The target is beta transducin-like protein het-e4s, from the fungal group leotiomyceta, and this sequence may be just one domain of it: MYERVLEGYEKVLGPEHTSTLNAANNLGILYVDQGRHNEAETMYKRALKGKEKAWGPEHTSTLDTVNNLGILYAYQGDTRRLR

The starting design is an 81-residue minibinder: SERIEEIKRLVRLLSFVEFDIELLEEMIEEFKRKKESDDKDKKPIRQTIIENLEKELEELKKQIISIIEELLEELKKLKKQ

Modelled complex:
């Protein structure tokens, strides 16, 4: 379902548009909730790369995606990576 | 015509944003339900996610209005032709 939103934004607005990047981030959040960790990581990294390019690494939206990637690693249950 | 294609593009975009809003509202509601059963360590994390999703939801609602305004502008130009 949400994959169609991402695809629609990509076609209409382009792959680096703010709406597309936010959709990729949100799809990552859903994938984490579904236990689909590899797919979540792919989406978060895509969103992060685009946001860093658009606003830089310290922008609030970029930092939100960094934080989401950290939450993903915590959900993988790897206590050696508690960050 | 180019104007009609622009109107079609805006209608498609509006549909995607409306669908995004619907799915985001469902996600927020589900995450609020799951927060009730989260342990102490997870509650603050999930609450932060909910708050960020709610901020995005408000921005999407503003985007709907902006798209509708653009669509009305294009329709006025079409009527003048």
């Amino acid at each position: 379902m949400y994959e169609r939103v991402l695809e629609g934004y990509e076609k209409v607005l382009g792959p680096e548009h703010t709406s597309t990047l936010n959709a990729a981030n949100n799809l990552g959040i859903l994938y984490v909730d579904q236990g689909r960790h590899n797919e979540a990581e792919t989406m978060y990294k895509r969103a992060l790369k685009g946001k860093e390019k658009a606003w830089g690494p310290e922008h609030t939206s970029t930092l939100d995606t960094v934080n989401n990637l950290g939450i993903l690693y915590a959900y993988q249950g790897d206590t050696r990576r508690l960050r | 015509s180019e104007r009609i294609e622009e109107i079609k593009r805006l209608v498609r975009l509006l549909s995607f944003v409306e669908f995004d809003i619907e799915l985001l509202e469902e996600m927020i509601e589900e995450f609020k339900r799951k927060k009730e059963s989260d342990d102490k360590d997870k509650k603050p994390i999930r609450q932060t996610i909910i708050e960020n999703l709610e901020k995005e939801l408000e921005e999407l609602k503003k985007q709907i209005i902006s798209i509708i305004e653009e669509l009305l502008e294009e329709l006025k130009k079409l009527k003048k032709q």

Every structure and outcome here is a computed prediction, with no lab measurement behind it.

The binder lays two helices across a mostly helical site. On its first helix, Leu13, Phe16, Val17, Phe19 and Leu23 cover the target from Met1 to Leu13, while Asp20 hydrogen bonds to target Tyr2 and Tyr9. Farther along, binder Met27, Phe31 and Lys34 meet the patch formed by target Ile29, Leu30 and Asp33. The second helix shares that patch and also reaches target Asn26, Ile71 and Tyr75.

The first trial is R46I/E56F. Binder Arg46 forms a salt bridge with target Asp33, and binder Glu56 hydrogen bonds to target Asn26. Could these replacements boost predicted binding?

Result: No, they likely reduce it sharply. The variant has no reliable docking position. Trading polar interactions for hydrophobic bulk may be the cause, though either replacement could be responsible.

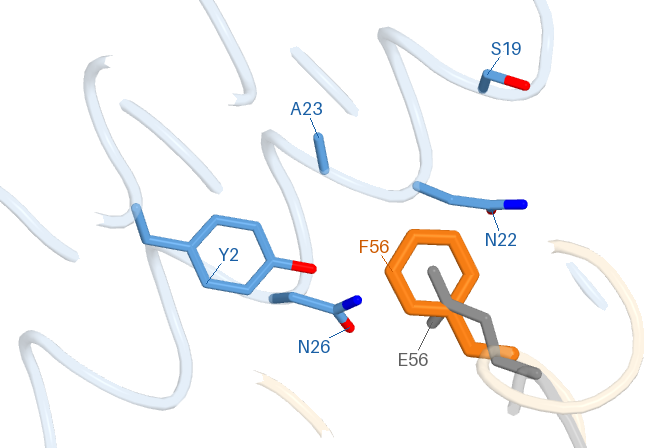
E56F laid onto the earlier pose, with the old side chain gray, the new one orange, and target residues including Asn22 and Asn26 blue. In every panel, a dashed line is a polar contact in that particular model; the text goes by what most predictions agree on, which may be fewer bonds.

D20E lengthens the binder acid that hydrogen bonds to target Tyr2 and Tyr9 and rests against Val5. Would it hurt the binder's modelled grip?

Result: No, the predicted grip improves. Glu20 keeps those interactions and also presses against Tyr2, while binder Met27 gains contact with target Ile29. The extra methylene probably lets the acid sit more snugly. D20E is carried forward.

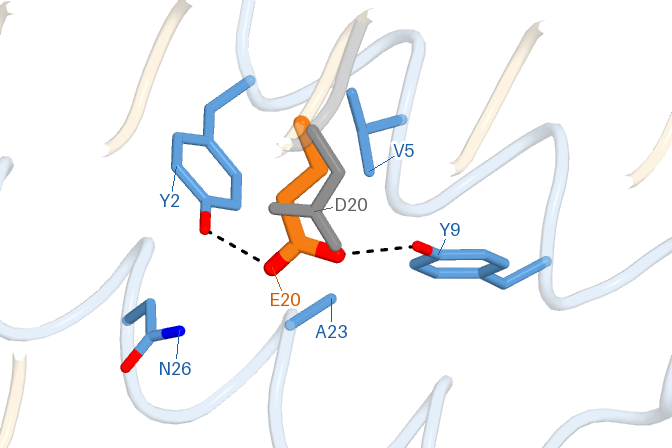
D20E among target Tyr2, Val5 and Tyr9.

I49V trims a binder side chain that now leans on target Ile71. Is the variant predicted to bind worse than the best design so far?

Result: No, it comes out about equivalent. Val49 only grazes target Ile29, but binder Leu24 gains contact with target Tyr2, perhaps compensating. Ile49 stays.

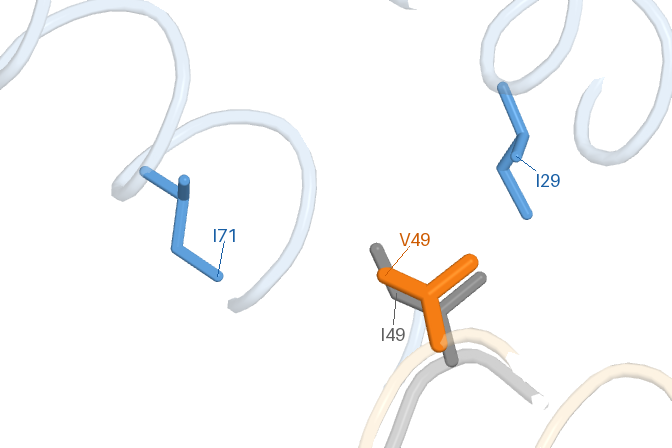
I49V beside target Ile29 and Ile71.

Binder Arg9 brushes target Val12, and binder Leu13 nestles against target Tyr9, Val12 and Leu13. Would R9M/L13A help or hurt the modelled interaction?

Result: It is predicted to hurt badly. No convincing complex emerges. Alanine is probably too short to cover this hydrophobic patch, although the loss of Arg9 may contribute.

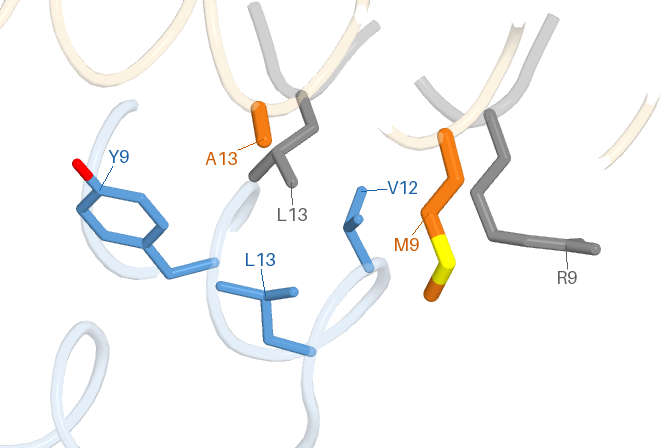
R9M/L13A with target Tyr9, Val12 and Leu13.

Binder Phe31 lies against target Ile29 and Asp33. Is it true that F31L would impair predicted recognition?

Result: True, modelled recognition is severely impaired. This replacement alone leaves the binder's placement uncertain. Leucine is hydrophobic too, so the ring's size or flat shape seems to matter.

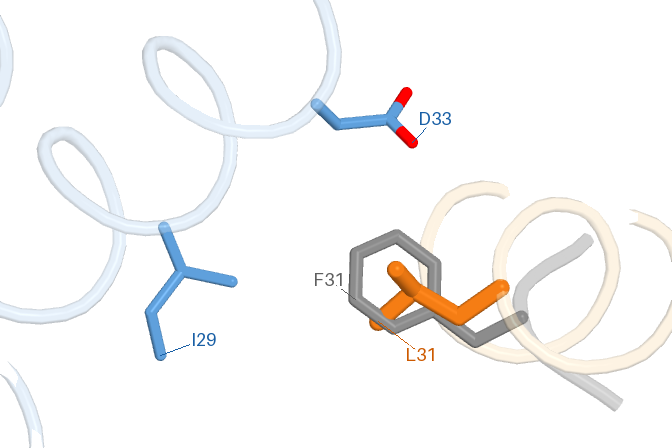
F31L next to target Ile29 and Asp33.

E20T/K34I replaces the binder's hydrogen bond partner for target Tyr2 and Tyr9, along with a lysine paired with target Asp33. Could it raise predicted affinity?

Result: No, expected affinity falls steeply. The binder finds no dependable pose. Threonine may be too short to reach both tyrosines, and isoleucine cannot form a salt bridge.

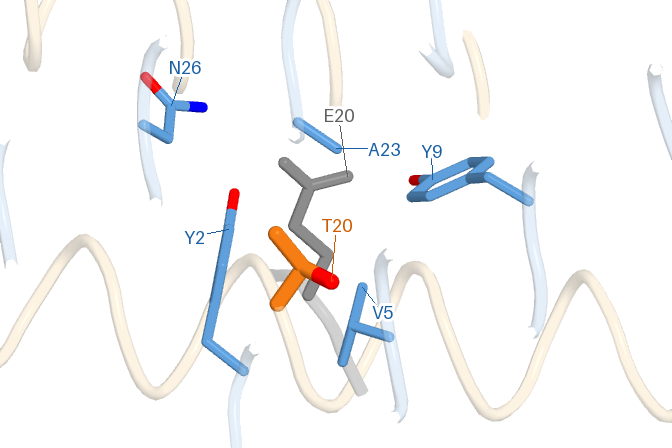
E20T with target Tyr2, Val5 and Tyr9.

E20K/F31M changes the same binder glutamate between the target tyrosines, plus the ring covering target Ile29 and Asp33. Would it hurt the modelled grip?

Result: Yes, predicted binding weakens greatly. With no trustworthy pose, new contacts cannot be assigned. Lysine's amino group cannot accept hydrogen bonds when charged, and methionine lacks a ring, so both are plausible causes.

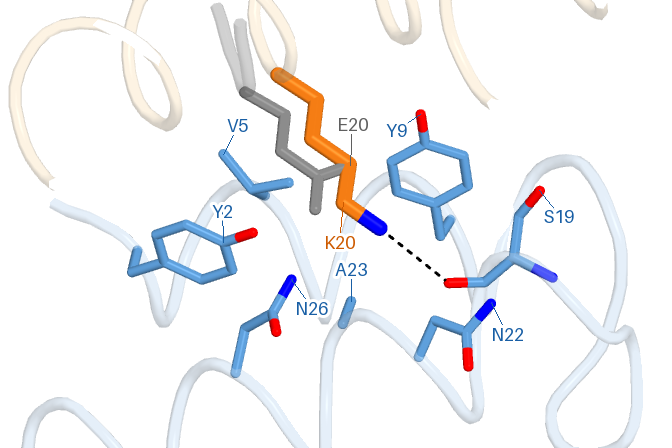
E20K near target Tyr2, Tyr9 and Asn26.

Binder Arg46 pairs with target Asp33, while binder Leu53 now only skims target Asn26 and Ile29. Is R46L/L53M a worse predicted binder than the best design so far?

Result: Yes, it is computed to be far worse. Its docking is unresolved. The lost salt bridge is again a suspect, but its effect cannot be separated from that of Met53.

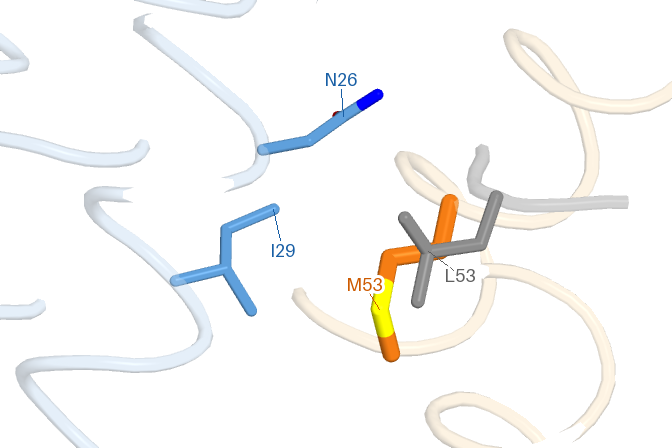
L53M beside target Asn26 and Ile29.

E20L/E56V makes two binder acids hydrophobic: Glu20, bonded to target Tyr2 and Tyr9, and Glu56, now lightly touching target Asn22 and Asn26. Would it help or hurt the modelled interaction?

Result: It hurts the predicted interaction greatly. The binder adopts a different pose, where Leu20 has no consistent partner and Val56 grazes target Asn68 and Leu72. The hydrogen bonds of Glu20 may help hold the original alignment.

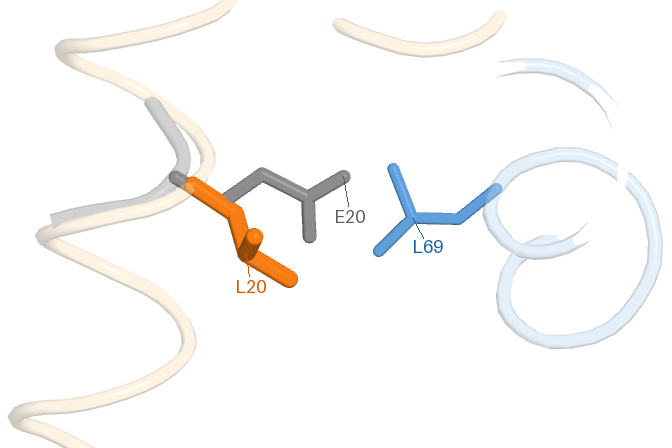
E20L with target Leu69, the old binder laid onto the new pose.

Binder Arg9 makes glancing contact with target Val12, as binder Leu24 does with target Tyr2 and Asn26. Is it true that R9Y/L24Y would impair predicted recognition?

Result: True, and the predicted loss is large. No clear binding arrangement remains. The faint original contacts do not explain this, though a tyrosine at position 24 might crowd the interface.

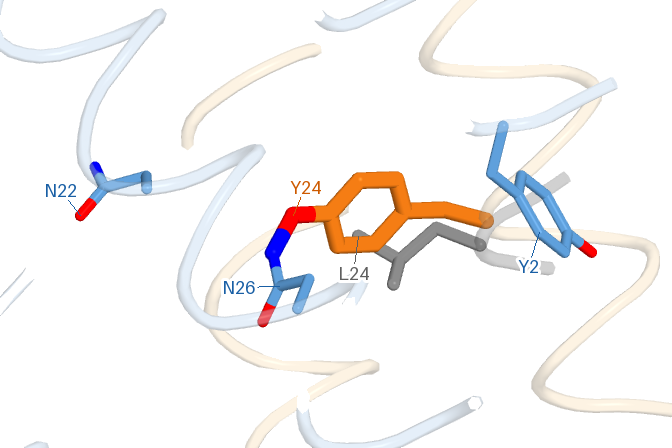
L24Y near target Tyr2, Asn22 and Asn26.

E20R/L60I reverses the binder's charge beside target Tyr2 and Tyr9 and reshapes a leucine that just reaches Tyr9. Could it boost predicted binding?

Result: No, it likely reduces binding by a wide margin. The complex cannot be placed reliably. Arginine is a bulky hydrogen bond donor and probably suits this site poorly, although Ile60 is not tested alone.

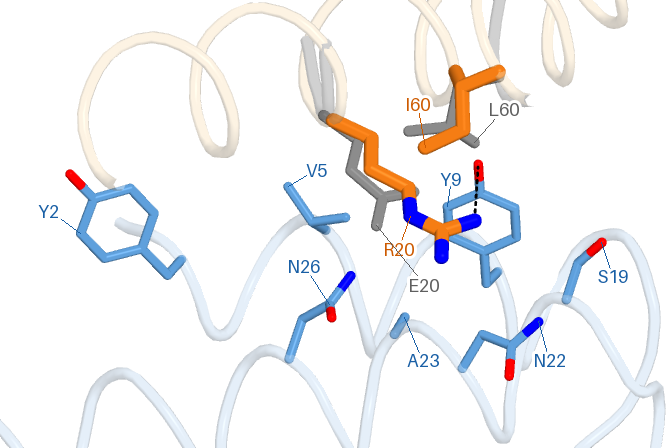
E20R/L60I with target Tyr2, Tyr9 and Ser19.

R46F/E56L removes the binder's Arg46 salt bridge to target Asp33 and the acid skirting target Asn22 and Asn26. Would it hurt the modelled grip?

Result: Yes, predicted binding is much weaker. Again there is no settled pose. As in the first trial, hydrophobic side chains seem a poor match for these polar neighbors.

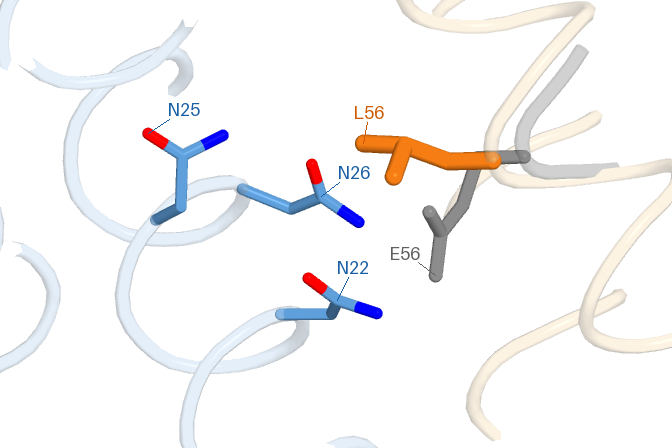
E56L laid onto the earlier pose, with target Asn22, Asn25 and Asn26.

Binder Asn52 hardly reaches target Asp64, and binder Lys55 has no lasting target contact. Is N52Q/K55R predicted to bind worse than the best design so far?

Result: No, it is predicted to bind far better. Gln52 hydrogen bonds to target Asn25 and Asn68 and rests on Asp64, with which Arg55 forms a salt bridge. Binder Leu53 gains contact with target Ile29, while binder Leu13 loses target Val12. Longer reach probably lets the pair engage this polar patch, and both are carried forward.

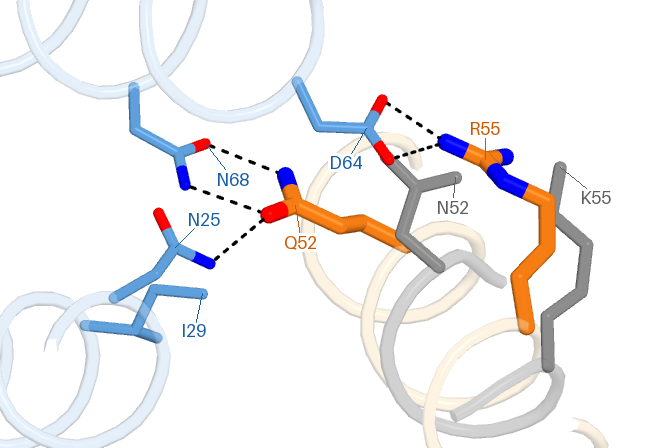
N52Q/K55R with target Asn25, Asp64 and Asn68.

Binder Ile49 now sits against target Ile29 and Ile71. Would the larger side chain of I49Y help or hurt the modelled interaction?

Result: Neither, really, as predicted binding barely moves. Tyr49 keeps the same partners, and binder Leu13 and Leu53 pick up target Val12 and Asn26, respectively. Since valine also fits, the position seems tolerant of size. Ile49 stays.

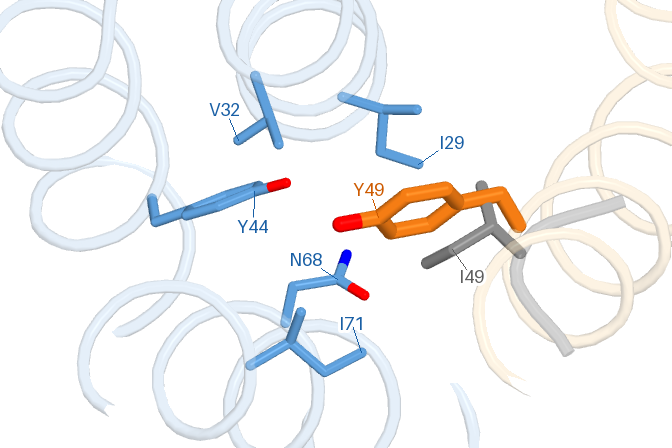
I49Y among target Ile29, Val32 and Ile71.

Binder Ile45 rests on target Ile71. Is it true that I45V would impair predicted recognition?

Result: Not true; modelled recognition stays about steady. Val45 still reaches Ile71, suggesting the missing methyl group is dispensable. New contacts from binder Arg9 and Leu13 to target Val12 bring no clear gain, and Ile45 is retained.

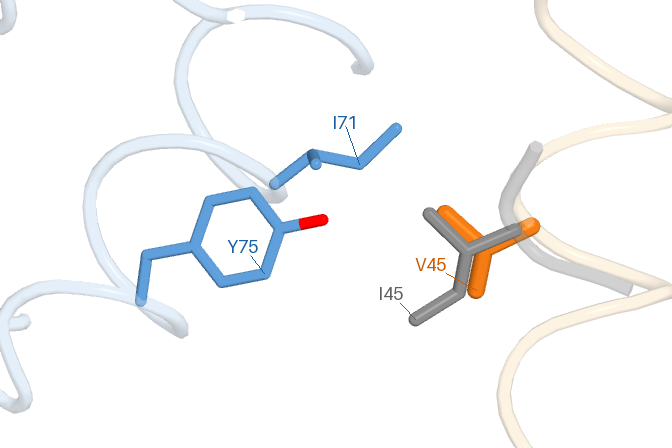
I45V beside target Ile71 and Tyr75.

E20D/Q52N restores two starting residues. Binder Glu20 currently hydrogen bonds to target Tyr2, Tyr9 and Asn26, and binder Gln52 to target Asn25 and Asn68. Could shortening both boost predicted affinity?

Result: No, expected affinity drops sharply. Asp20 holds the tyrosines but misses Asn26, and Asn52 merely brushes target Asp64. Binder Glu56 picks up Asn26 and binder Leu13 regains target Val12, apparently too little to offset the lost reach.

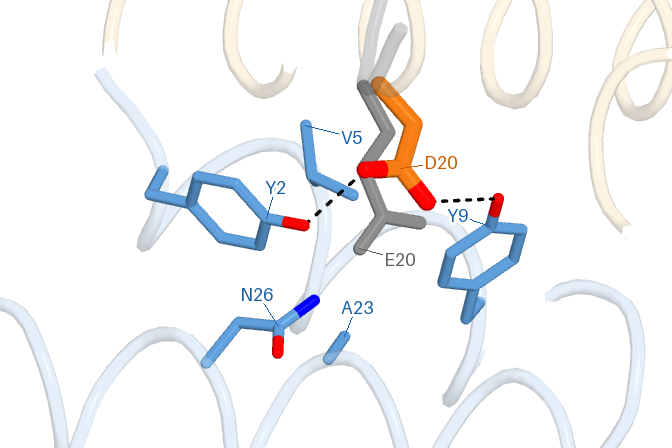
E20D with target Tyr2, Tyr9 and Asn26.

In the best design so far, Glu56 touches target Asn22 and lies near the similarly charged Asp64, while binder Gln63 hydrogen bonds to target Ser19. Would E56S/Q63F hurt the modelled grip?

Result: No, predicted binding improves. Ser56 hydrogen bonds to target Asn26, and Phe63 settles against target Leu13. Binder Arg9 also bonds to the backbone of target Val12, and binder Leu13 and Leu24 gain contact with target Val12 and Asn26, respectively. Less charge repulsion and more hydrophobic contact may both contribute. The pair is carried forward.

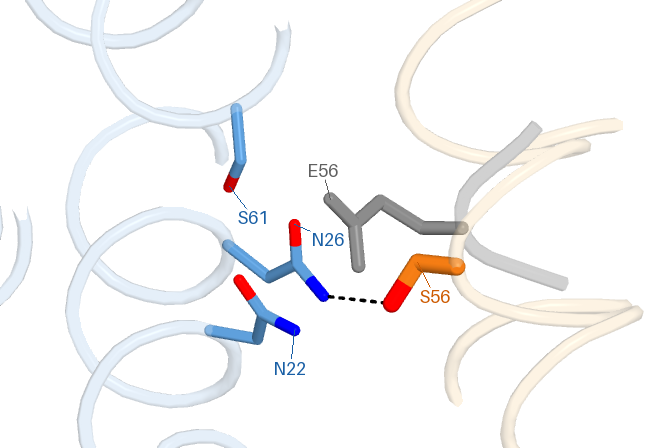
E56S near target Asn22, Asn26 and Ser61.

K79A replaces a lysine near the binder's C-terminus that has no regular partner on the target. Is the variant a worse predicted binder than the best design so far?

Result: No, predicted binding is about the same. Ala79 also makes no lasting contact, which probably explains the indifference. Lys79 stays.

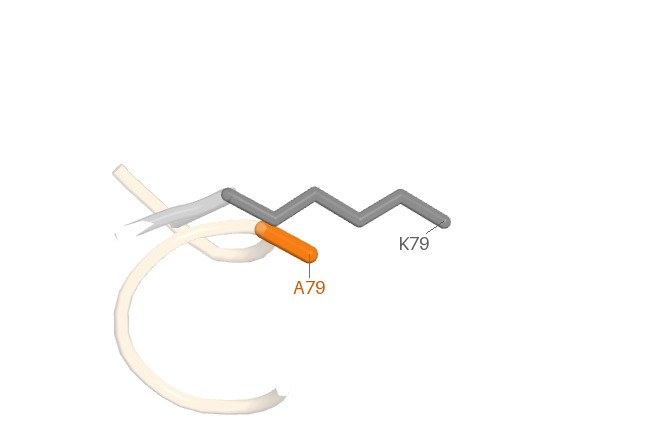
K79A, with no target residue close enough to draw.

The best design overall carries D20E/N52Q/K55R/E56S/Q63F and is predicted to bind far better than the start, with a confidently modelled interface: SERIEEIKRLVRLLSFVEFEIELLEEMIEEFKRKKESDDKDKKPIRQTIIEQLERSLEELKKFIISIIEELLEELKKLKKQ

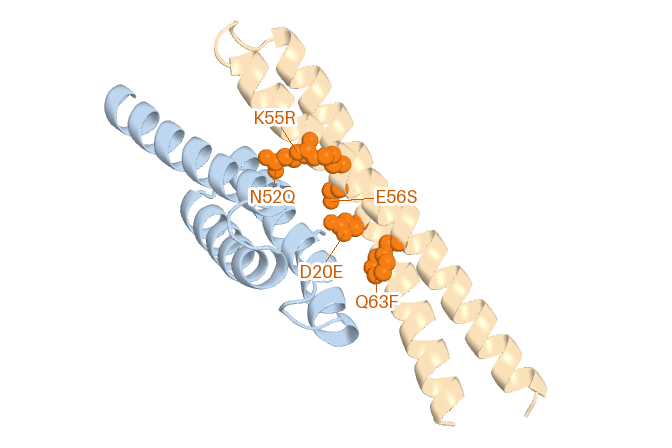
The final complex, target pale blue and binder pale orange, with side chains that differ from the start as orange spheres.

The predictions favor a hydrophobic face on the binder's first helix, built from Leu13, Phe16, Val17, Phe19, Leu23, Leu24 and Met27. Within it, position 20 does best with glutamate, long enough to bond with target Tyr2, Tyr9 and Asn26. Binder position 31 favors phenylalanine over target Ile29, with binder Lys34 supplying a positive partner for target Asp33.

On the second helix, they favor long polar side chains at 52 and 55 for target Asn25, Asn68 and Asp64, and a small polar residue at 56 combined with an aromatic one at 63. Binder positions 45 and 49 add hydrophobic contact and tolerate the size changes tried.

They argue against leucine at 31 and, on the evidence of paired replacements only, against removing the acid at 20, shrinking Leu13, enlarging Leu24, or making 34, 46 or 56 hydrophobic. Arg46 therefore looks worth keeping, even though its salt bridge is absent from the final modelled interface.